Scientist: The surface this nanobody covers on dynein light chain from Schistosomatidae is mostly helical, bordered by a strand and the N-terminal loop.

The target sequence is: MSFGKAVVKNADMEPVMQEDAVQIAAVAREKYEVDKDIATYIKQHFDRKYGRTWHCIVGKQYGSDVSHEERSFIYFFLGDRAILLYKSG

The starting binder is: EVQLVESGGGVVQPGGSLRLSCAASGFTFRKHSMSWVRQAPGKGPEWVSYIYSDDDITRYADSVKGRFTISRDNSKNTLYLQMNSLRPEDTALYYCAKPVLRDNIIDLELSSQGTLVTVSS

Structure prediction before any mutation:
């Protein structure tokens, strides 16, 4: 399991955008240890590149149910972290 | 067909500089983030550097920060790694890499060739 490897569990997102999400998450995990800081980094990059407003949740184990805009949702595992990223608002 | 072809490797003395290039074809280069990965003799692959698709976002492994600079020219479909202040421990086969999504797995796809950098004292 190396930099940028992820298992996508559910996505409504263009493949290139899914790749982008995973790569930015890998950068964030290399830079930060605290889940909130990882989530903030990912969210801020997506806001800048794809427009507001994105939301990101990072953790080891959690449930979620969210509403999201079309083609703007991904849920994936990067190592031992589950990462939810979606646009709403 | 996706192709990534590295060049610019060679033998250099410690403290020297080299610039690696990676020519890309078979995909829309400007849409993909790119990485450099290196593999020293007898060791596993080590991520070196990352550049975002069309932003000025770059990241570096601690071992190369301040010495290496990643860049890209989207008009030429080319990725670069400028390596300054080279050390013997930078000796490795250097690969460029792109992300790929296959069967719900996203991973880095390395070229098969790489370009060899040897830093000898």
């Amino acid at each position: 399991m190396s930099f940028g490897k992820a298992v996508v569990k559910n996505a409504d997102m263009e493949p290139v955008m899914q790749e982008d999400a995973v790569q930015i998450a890998a950068v964030a995990r290399e830079k930060y240890e605290v889940d909130k800081d990882i989530a903030t980094y990912i969210k801020q990059h997506f806001d800048r590149k794809y427009g507001r407003t994105w939301h990101c949740i990072v953790g080891k184990q959690y449930g979620s149910d969210v509403s999201h805009e079309e083609r703007s949702f991904i849920y994936f595992f990067l190592g031992d972290r589950a990462i939810l990223l979606y646009k709403s608002g | 067909e996706v192709q990534l072809v590295e060049s610019g490797g060679g033998v250099v003395q410690p403290g020297g500089s080299l610039r690696l290039s990676c020519a890309a074809s078979g995909f829309t280069f400007r849409k993909h983030s790119m990485s450099w990965v290196r593999q020293a003799p007898g060791k596993g692959p080590e991520w070196v550097s990352y550049i975002y698709s069309d932003d000025d976002i770059t990241r570096y492994a601690d071992s190369v920060k301040g010495r290496f600079t990643i860049s890209r020219d989207n008009s030429k479909n080319t990725l670069y790694l400028q390596m300054n202040s080279l050390r013997p421990e930078d000796t490795a086969l250097y690969y460029c890499a792109k992300p790929v999504l296959r069967d719900n797995i996203i991973d880095l796809e390395l070229s098969s060739q790489g370009t060899l950098v040897t830093v000898s004292s």

How do they meet?

Colleague: Numbering sequentially along each chain, binder Tyr50, Tyr52 and Arg59 lie against the helices, while binder Asn104 and Ile106 form backbone hydrogen bonds with the strand. All structures and binding changes here are computed predictions, not laboratory measurements.

Scientist: Does changing the binder's lysine 31 to leucine and isoleucine 105 to phenylalanine reduce affinity?

Colleague: Yes, predicted affinity falls sharply. Both positions only graze the target, before and after, but neighbouring Ile106 loses its backbone bond to target Ala6, which may explain the drop.

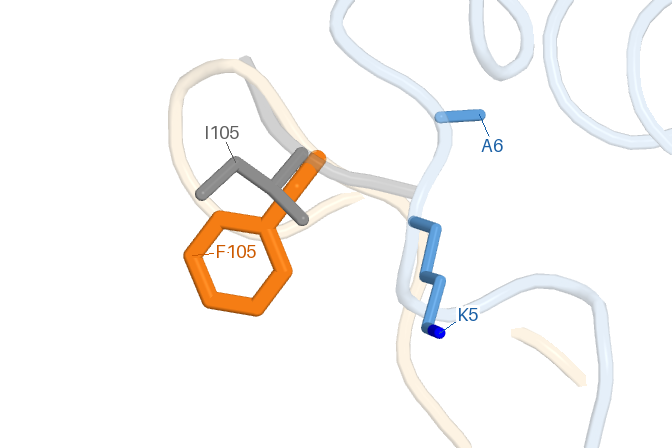
Isoleucine 105 to phenylalanine near target Lys5 and Ala6, with the old side chain gray, the new orange and target residues blue. The close-ups each come from a single predicted structure, whose polar contacts are dashed; some don't hold up in repeat predictions, and the text doesn't count them.

Scientist: Is lysine 31 to histidine with isoleucine 106 to aspartate harmful or helpful?

Colleague: Very harmful, apparently, with no reliable binding position predicted. Ile106 had nestled against target Val8, Gln18, Glu19 and Val22, and a carboxylate probably suits neither the valines nor the glutamate.

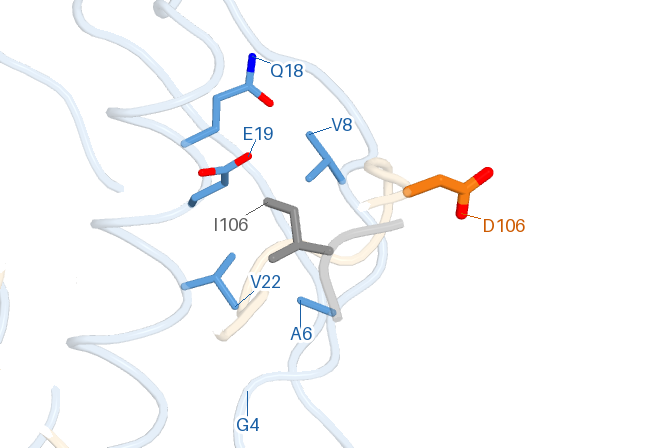
Isoleucine 106 to aspartate, overlaid on the earlier pose, near target Val8, Glu19 and Val22.

Scientist: Are serine 53 to tryptophan, valine 100 to histidine and isoleucine 105 to phenylalanine tolerated?

Colleague: No, much predicted affinity is lost, and the variant cannot be placed confidently. Ser53 had hydrogen-bonded to target Lys49, while the other two made little contact. Added bulk is a possible cause.

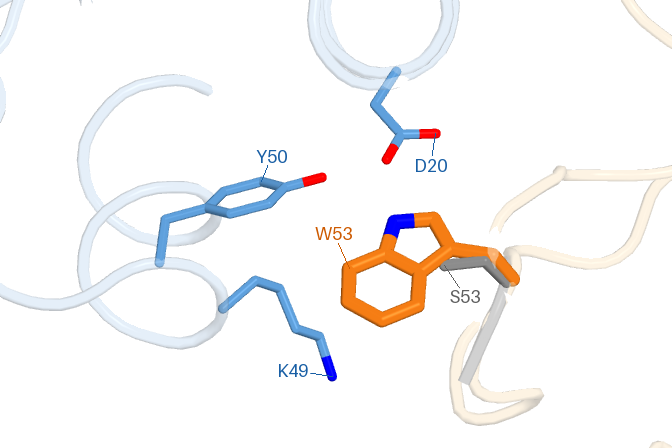
Serine 53 to tryptophan near target Asp20, Lys49 and Tyr50.

Scientist: Do aspartate 107 to asparagine and leucine 108 to tryptophan reduce affinity?

Colleague: No, they are predicted to raise it, and this becomes the working design. Position 107 gives up its salt bridge to target Lys5 but still rests against it. Where leucine hardly reached the target, Trp108 contacts its Lys5 and Gln23 and hydrogen-bonds to its Phe3 backbone. The indole's broad face and NH donor plausibly outweigh the lost charge pair.

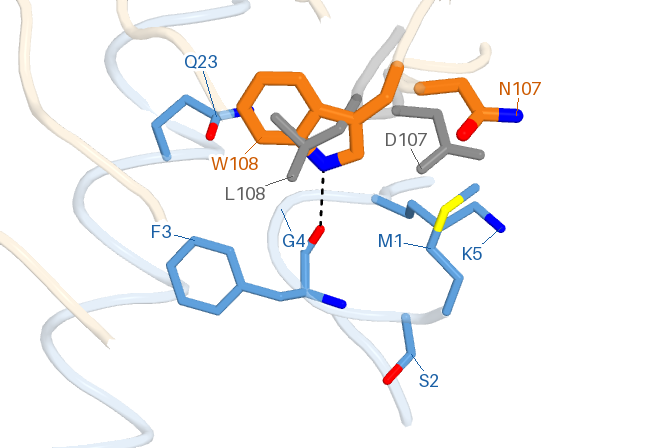
Leucine 108 to tryptophan and aspartate 107 to asparagine near target Phe3, Lys5 and Gln23.

Scientist: How would binding shift with serine 33 to glycine and isoleucine 106 to valine?

Colleague: It is expected to strengthen, so both join the working design. Position 33 still skims target Gln23. Val106 keeps the bond to target Ala6 and the packing against Glu19 and Val22, but releases Val8 and Gln18. Binder Tyr50 gains a hydrogen bond to target Gln23, so smaller side chains may let their neighbours settle.

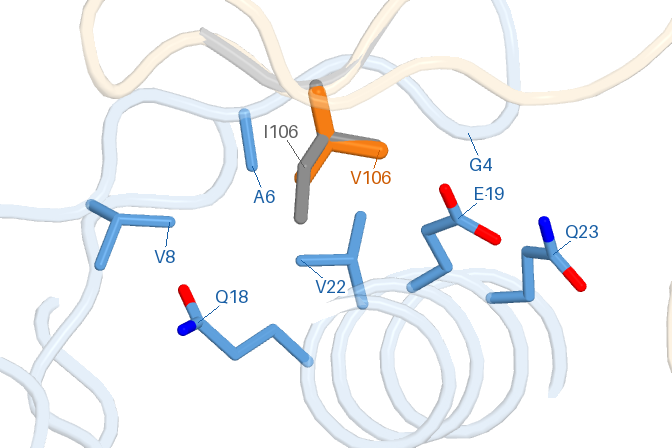
Isoleucine 106 to valine near target Ala6, Glu19 and Val22.

Scientist: Do tyrosine 50 to asparagine, arginine 59 to lysine and valine 100 to tyrosine lower affinity?

Colleague: Yes, modelled affinity drops steeply, and the binder shifts. Asn50 still bonds to target Gln23, but positions 50 and 59 both leave target Phe3, and the salt bridge from 59 to target Glu30 disappears. Position 100 stays peripheral. The replacements at 50 and 59 probably cannot span the same surface.

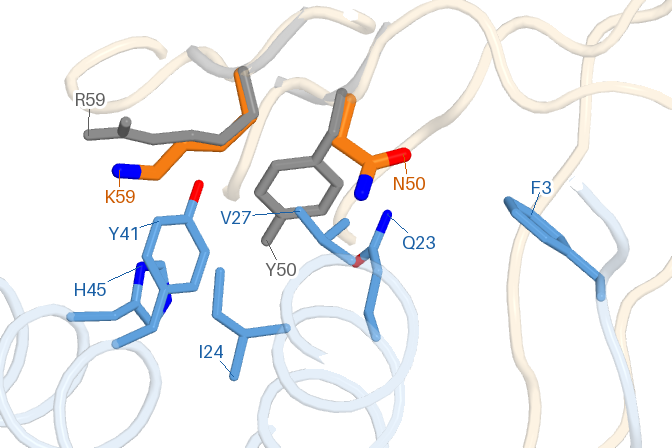
Arginine 59 to lysine and tyrosine 50 to asparagine near target Phe3, Gln23 and Tyr41, with the old binder overlaid on the new pose.

Scientist: Is tyrosine 50 to arginine with asparagine 104 to glutamate harmful or helpful?

Colleague: Strongly harmful, by the prediction. Arg50 forms a salt bridge with target Glu30 but abandons Phe3 and Gln23, seemingly a poor trade. Glu104 retains the backbone bond to target Val8.

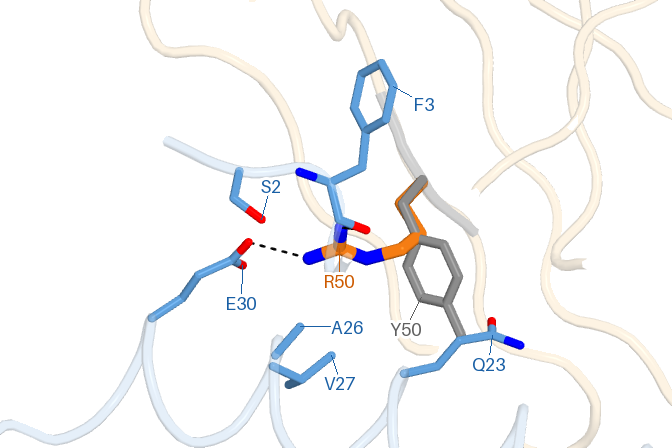
Tyrosine 50 to arginine near target Phe3, Gln23 and Glu30.

Scientist: Is asparagine 104 to glycine tolerated alongside valine 106 back to isoleucine?

Colleague: No, computed affinity is lost. Both backbone bonds to the strand survive, and Ile106 regains target Val8 and Gln18. However, binder Leu101 loses target Gln18 and binder Tyr50 its bond to target Gln23. Crowding by isoleucine or flexibility from glycine could be responsible.

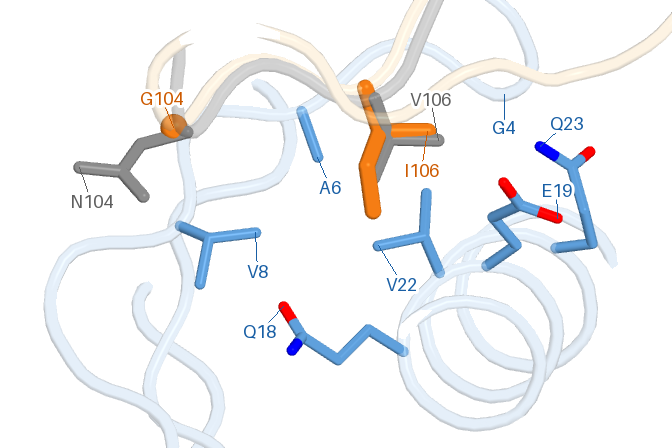
Valine 106 to isoleucine and asparagine 104 to glycine near target Ala6, Val8 and Gln18.

Scientist: Do tyrosine 50 to serine, tyrosine 52 to alanine and asparagine 107 to histidine reduce affinity?

Colleague: Yes, the predicted reduction is large. Ser50 and His107 hold no lasting contact. Tyr52 had hydrogen-bonded to target Asp20, His45 and Lys49 and covered Ile24; alanine has neither the hydroxyl nor the ring for that.

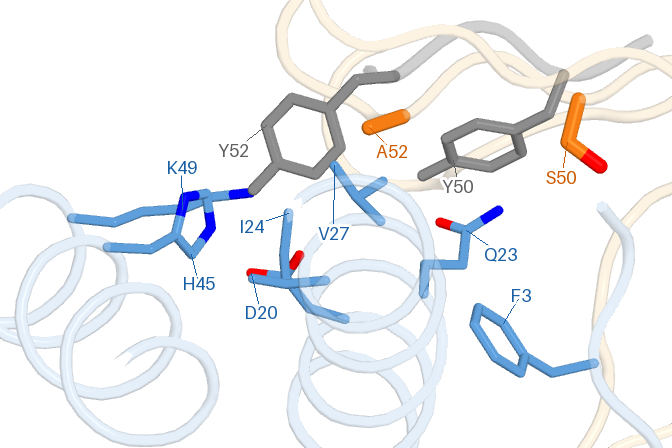
Tyrosine 52 to alanine and tyrosine 50 to serine near target Asp20, Gln23, Ile24 and His45.

Scientist: How would binding respond to glycine 33 to leucine and valine 100 to asparagine?

Colleague: It is expected to weaken greatly. Leu33 presses against target Gln23, while binder Tyr50 loses its bond to that residue and its contact with target Phe3. Asn100 remains marginal, so leucine may be intruding on the tyrosine.

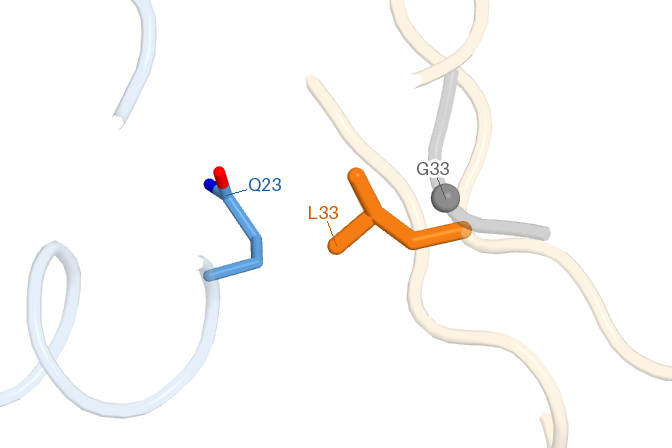
Glycine 33 to leucine beside target Gln23.

Scientist: Does changing both tyrosine 50 and tryptophan 108 to phenylalanine reduce affinity?

Colleague: No, predicted affinity seems steady, and the working design stays as it is. Phe50 keeps the packing against target Phe3 and Gln23 without the hydrogen bond, suggesting the ring matters most. Phe108 loses tryptophan's hydrogen bond and its contact with target Lys5, though binder Ile105 now meets that lysine.

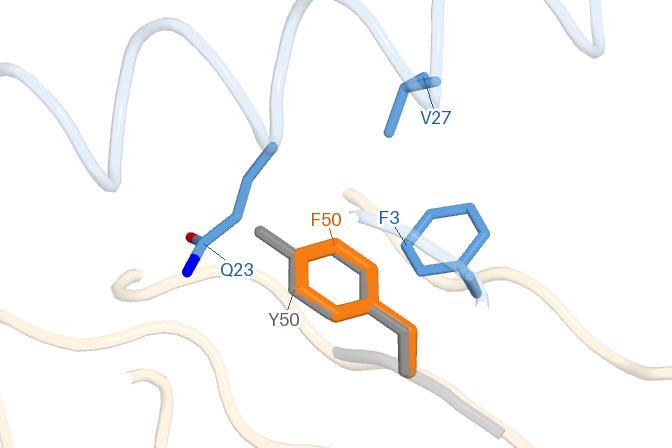
Tyrosine 50 to phenylalanine near target Phe3, Gln23 and Val27.

Scientist: Are histidine 32 to asparagine, arginine 59 to glycine and asparagine 107 to valine harmful or helpful?

Colleague: Harmful, as modelled. Position 32 loses its packing against target Val16 and its bond to Glu19. Glycine forfeits arginine's hold on target Phe3, Val27 and Glu30. Val107 adds contact with target Ser2, apparently too little to compensate.

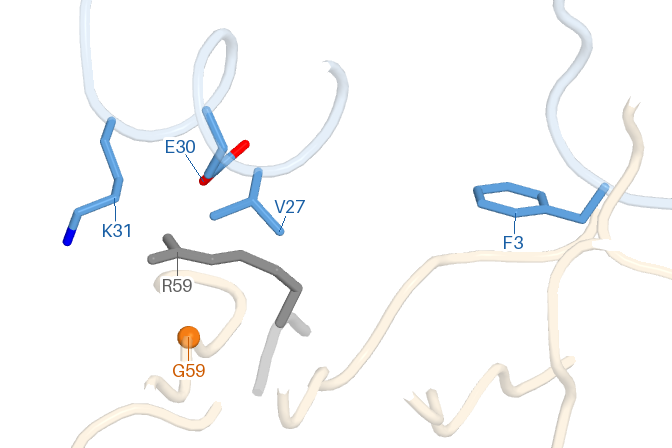
Arginine 59 to glycine near target Phe3, Val27 and Glu30.

Scientist: Are isoleucine 57 to alanine, asparagine 104 to glycine and tryptophan 108 to isoleucine tolerated?

Colleague: No, predicted affinity suffers badly. Ala57 scarcely reaches target Val27, which isoleucine covered, and Ile108 loses the bond to target Phe3 and the contact with Lys5. Gly104 keeps its backbone bond. Thinner packing at both sites may add up.

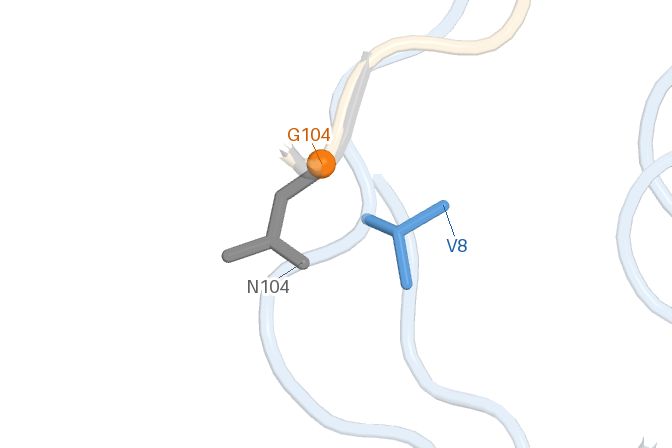
Asparagine 104 to glycine beside target Val8.

Scientist: Do serine 53 to aspartate, aspartate 55 to glycine and aspartate 56 to serine reduce affinity?

Colleague: No, they raise it in the prediction, and all three enter the working design. Ser53 was only brushing target Lys49, whereas Asp53 forms a salt bridge with it. Positions 55 and 56 have no stable contact either way. Better-placed negative charge is a likely explanation, though no change is isolated.

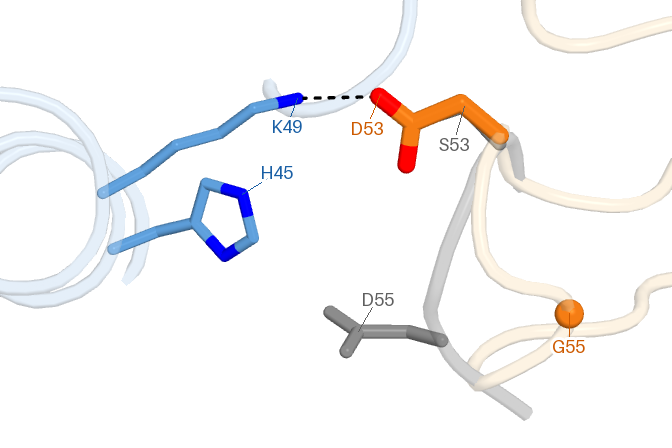
Serine 53 to aspartate and aspartate 55 to glycine, with target His45 and Lys49.

Scientist: How would binding shift with isoleucine 105 to tyrosine and valine 106 to serine?

Colleague: It is predicted to weaken severely. Position 105 stays at the fringe, while Ser106 loses the backbone bond to target Ala6 and the packing against Glu19 and Val22. A small polar side chain probably cannot anchor this loop.

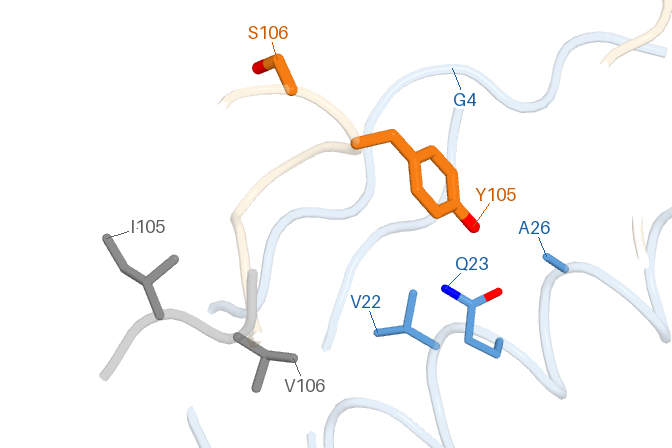
Valine 106 to serine and isoleucine 105 to tyrosine near target Gly4 and Val22, with the old binder overlaid on the new pose.

Scientist: Do tyrosine 50 to asparagine and valine 106 to tyrosine lower affinity?

Colleague: Yes, computed affinity plunges. Tyr106 adds contacts with target Val8, Gln18 and the Pro15 backbone, but Asn50 leaves target Phe3 and only grazes Gln23. Binder His32 and Leu101 also lose packing, so the missing ring at 50, the bulk at 106, or both may unsettle the fit.

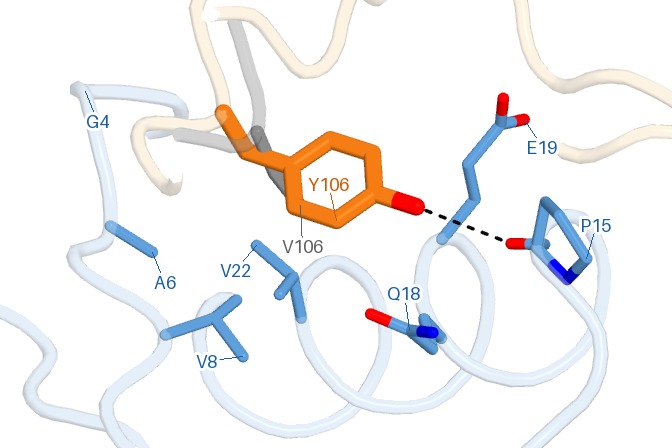
Valine 106 to tyrosine near target Val8, Pro15 and Gln18.

Scientist: Is tyrosine 50 to threonine with proline 99 to arginine harmful or helpful?

Colleague: Very harmful, apparently, as no dependable pose is predicted. Threonine removes the ring that met target Phe3 and Gln23, and arginine replaces a compact proline against target Glu19. Without a pose, the cause is uncertain.

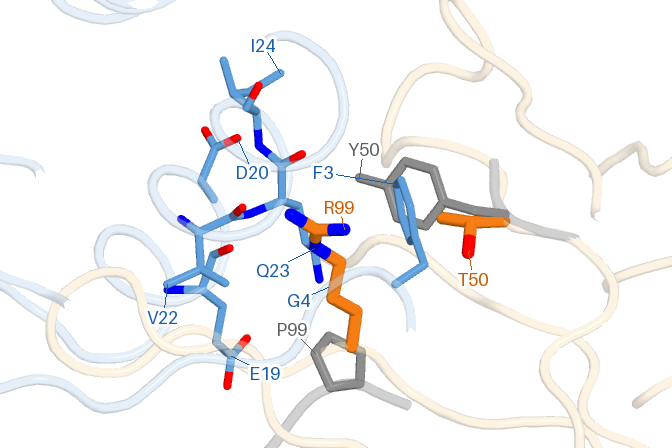
Tyrosine 50 to threonine and proline 99 to arginine, overlaid on the earlier pose, near target Phe3, Glu19 and Gln23.

Scientist: Which design comes out best overall?

Colleague: The one carrying Gly33, Asp53, Gly55, Ser56, Val106, Asn107 and Trp108. It is predicted to bind far better than the start, with a confidently modelled interface.

Its sequence is: EVQLVESGGGVVQPGGSLRLSCAASGFTFRKHGMSWVRQAPGKGPEWVSYIYDDGSITRYADSVKGRFTISRDNSKNTLYLQMNSLRPEDTALYYCAKPVLRDNIVNWELSSQGTLVTVSS

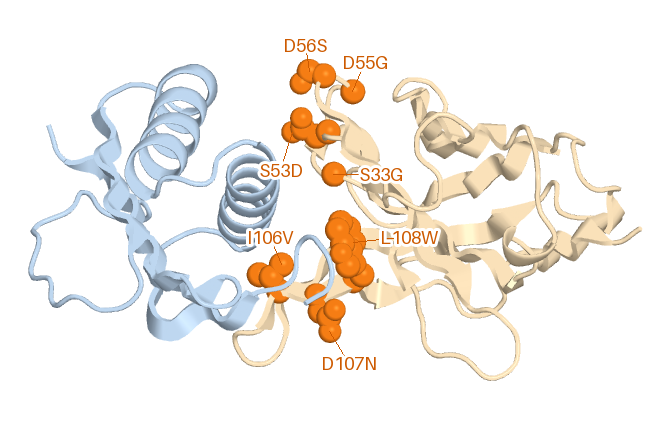
The final complex, with the target pale blue, the binder pale orange and side chains that differ from the start as orange spheres.

Scientist: What does this target want from a binder?

Colleague: Over the helices, the predictions favor an aromatic ring at binder position 50 and a hydrogen-bonding tyrosine at 52, supported by His32 and Ile57. They also favor matched charges, with Asp53 facing target Lys49 and Arg59 facing target Glu30.

Along the strand and N-terminal loop, they favor backbone pairing through binder positions 104 and 106, a compact hydrophobic side chain at 106 and an aromatic one at 108. They disfavor losing the rings at 50 and 52, adding bulk at 33, or putting a small polar or charged residue at 106. Because the changes come in groups, each single-position preference remains an inference.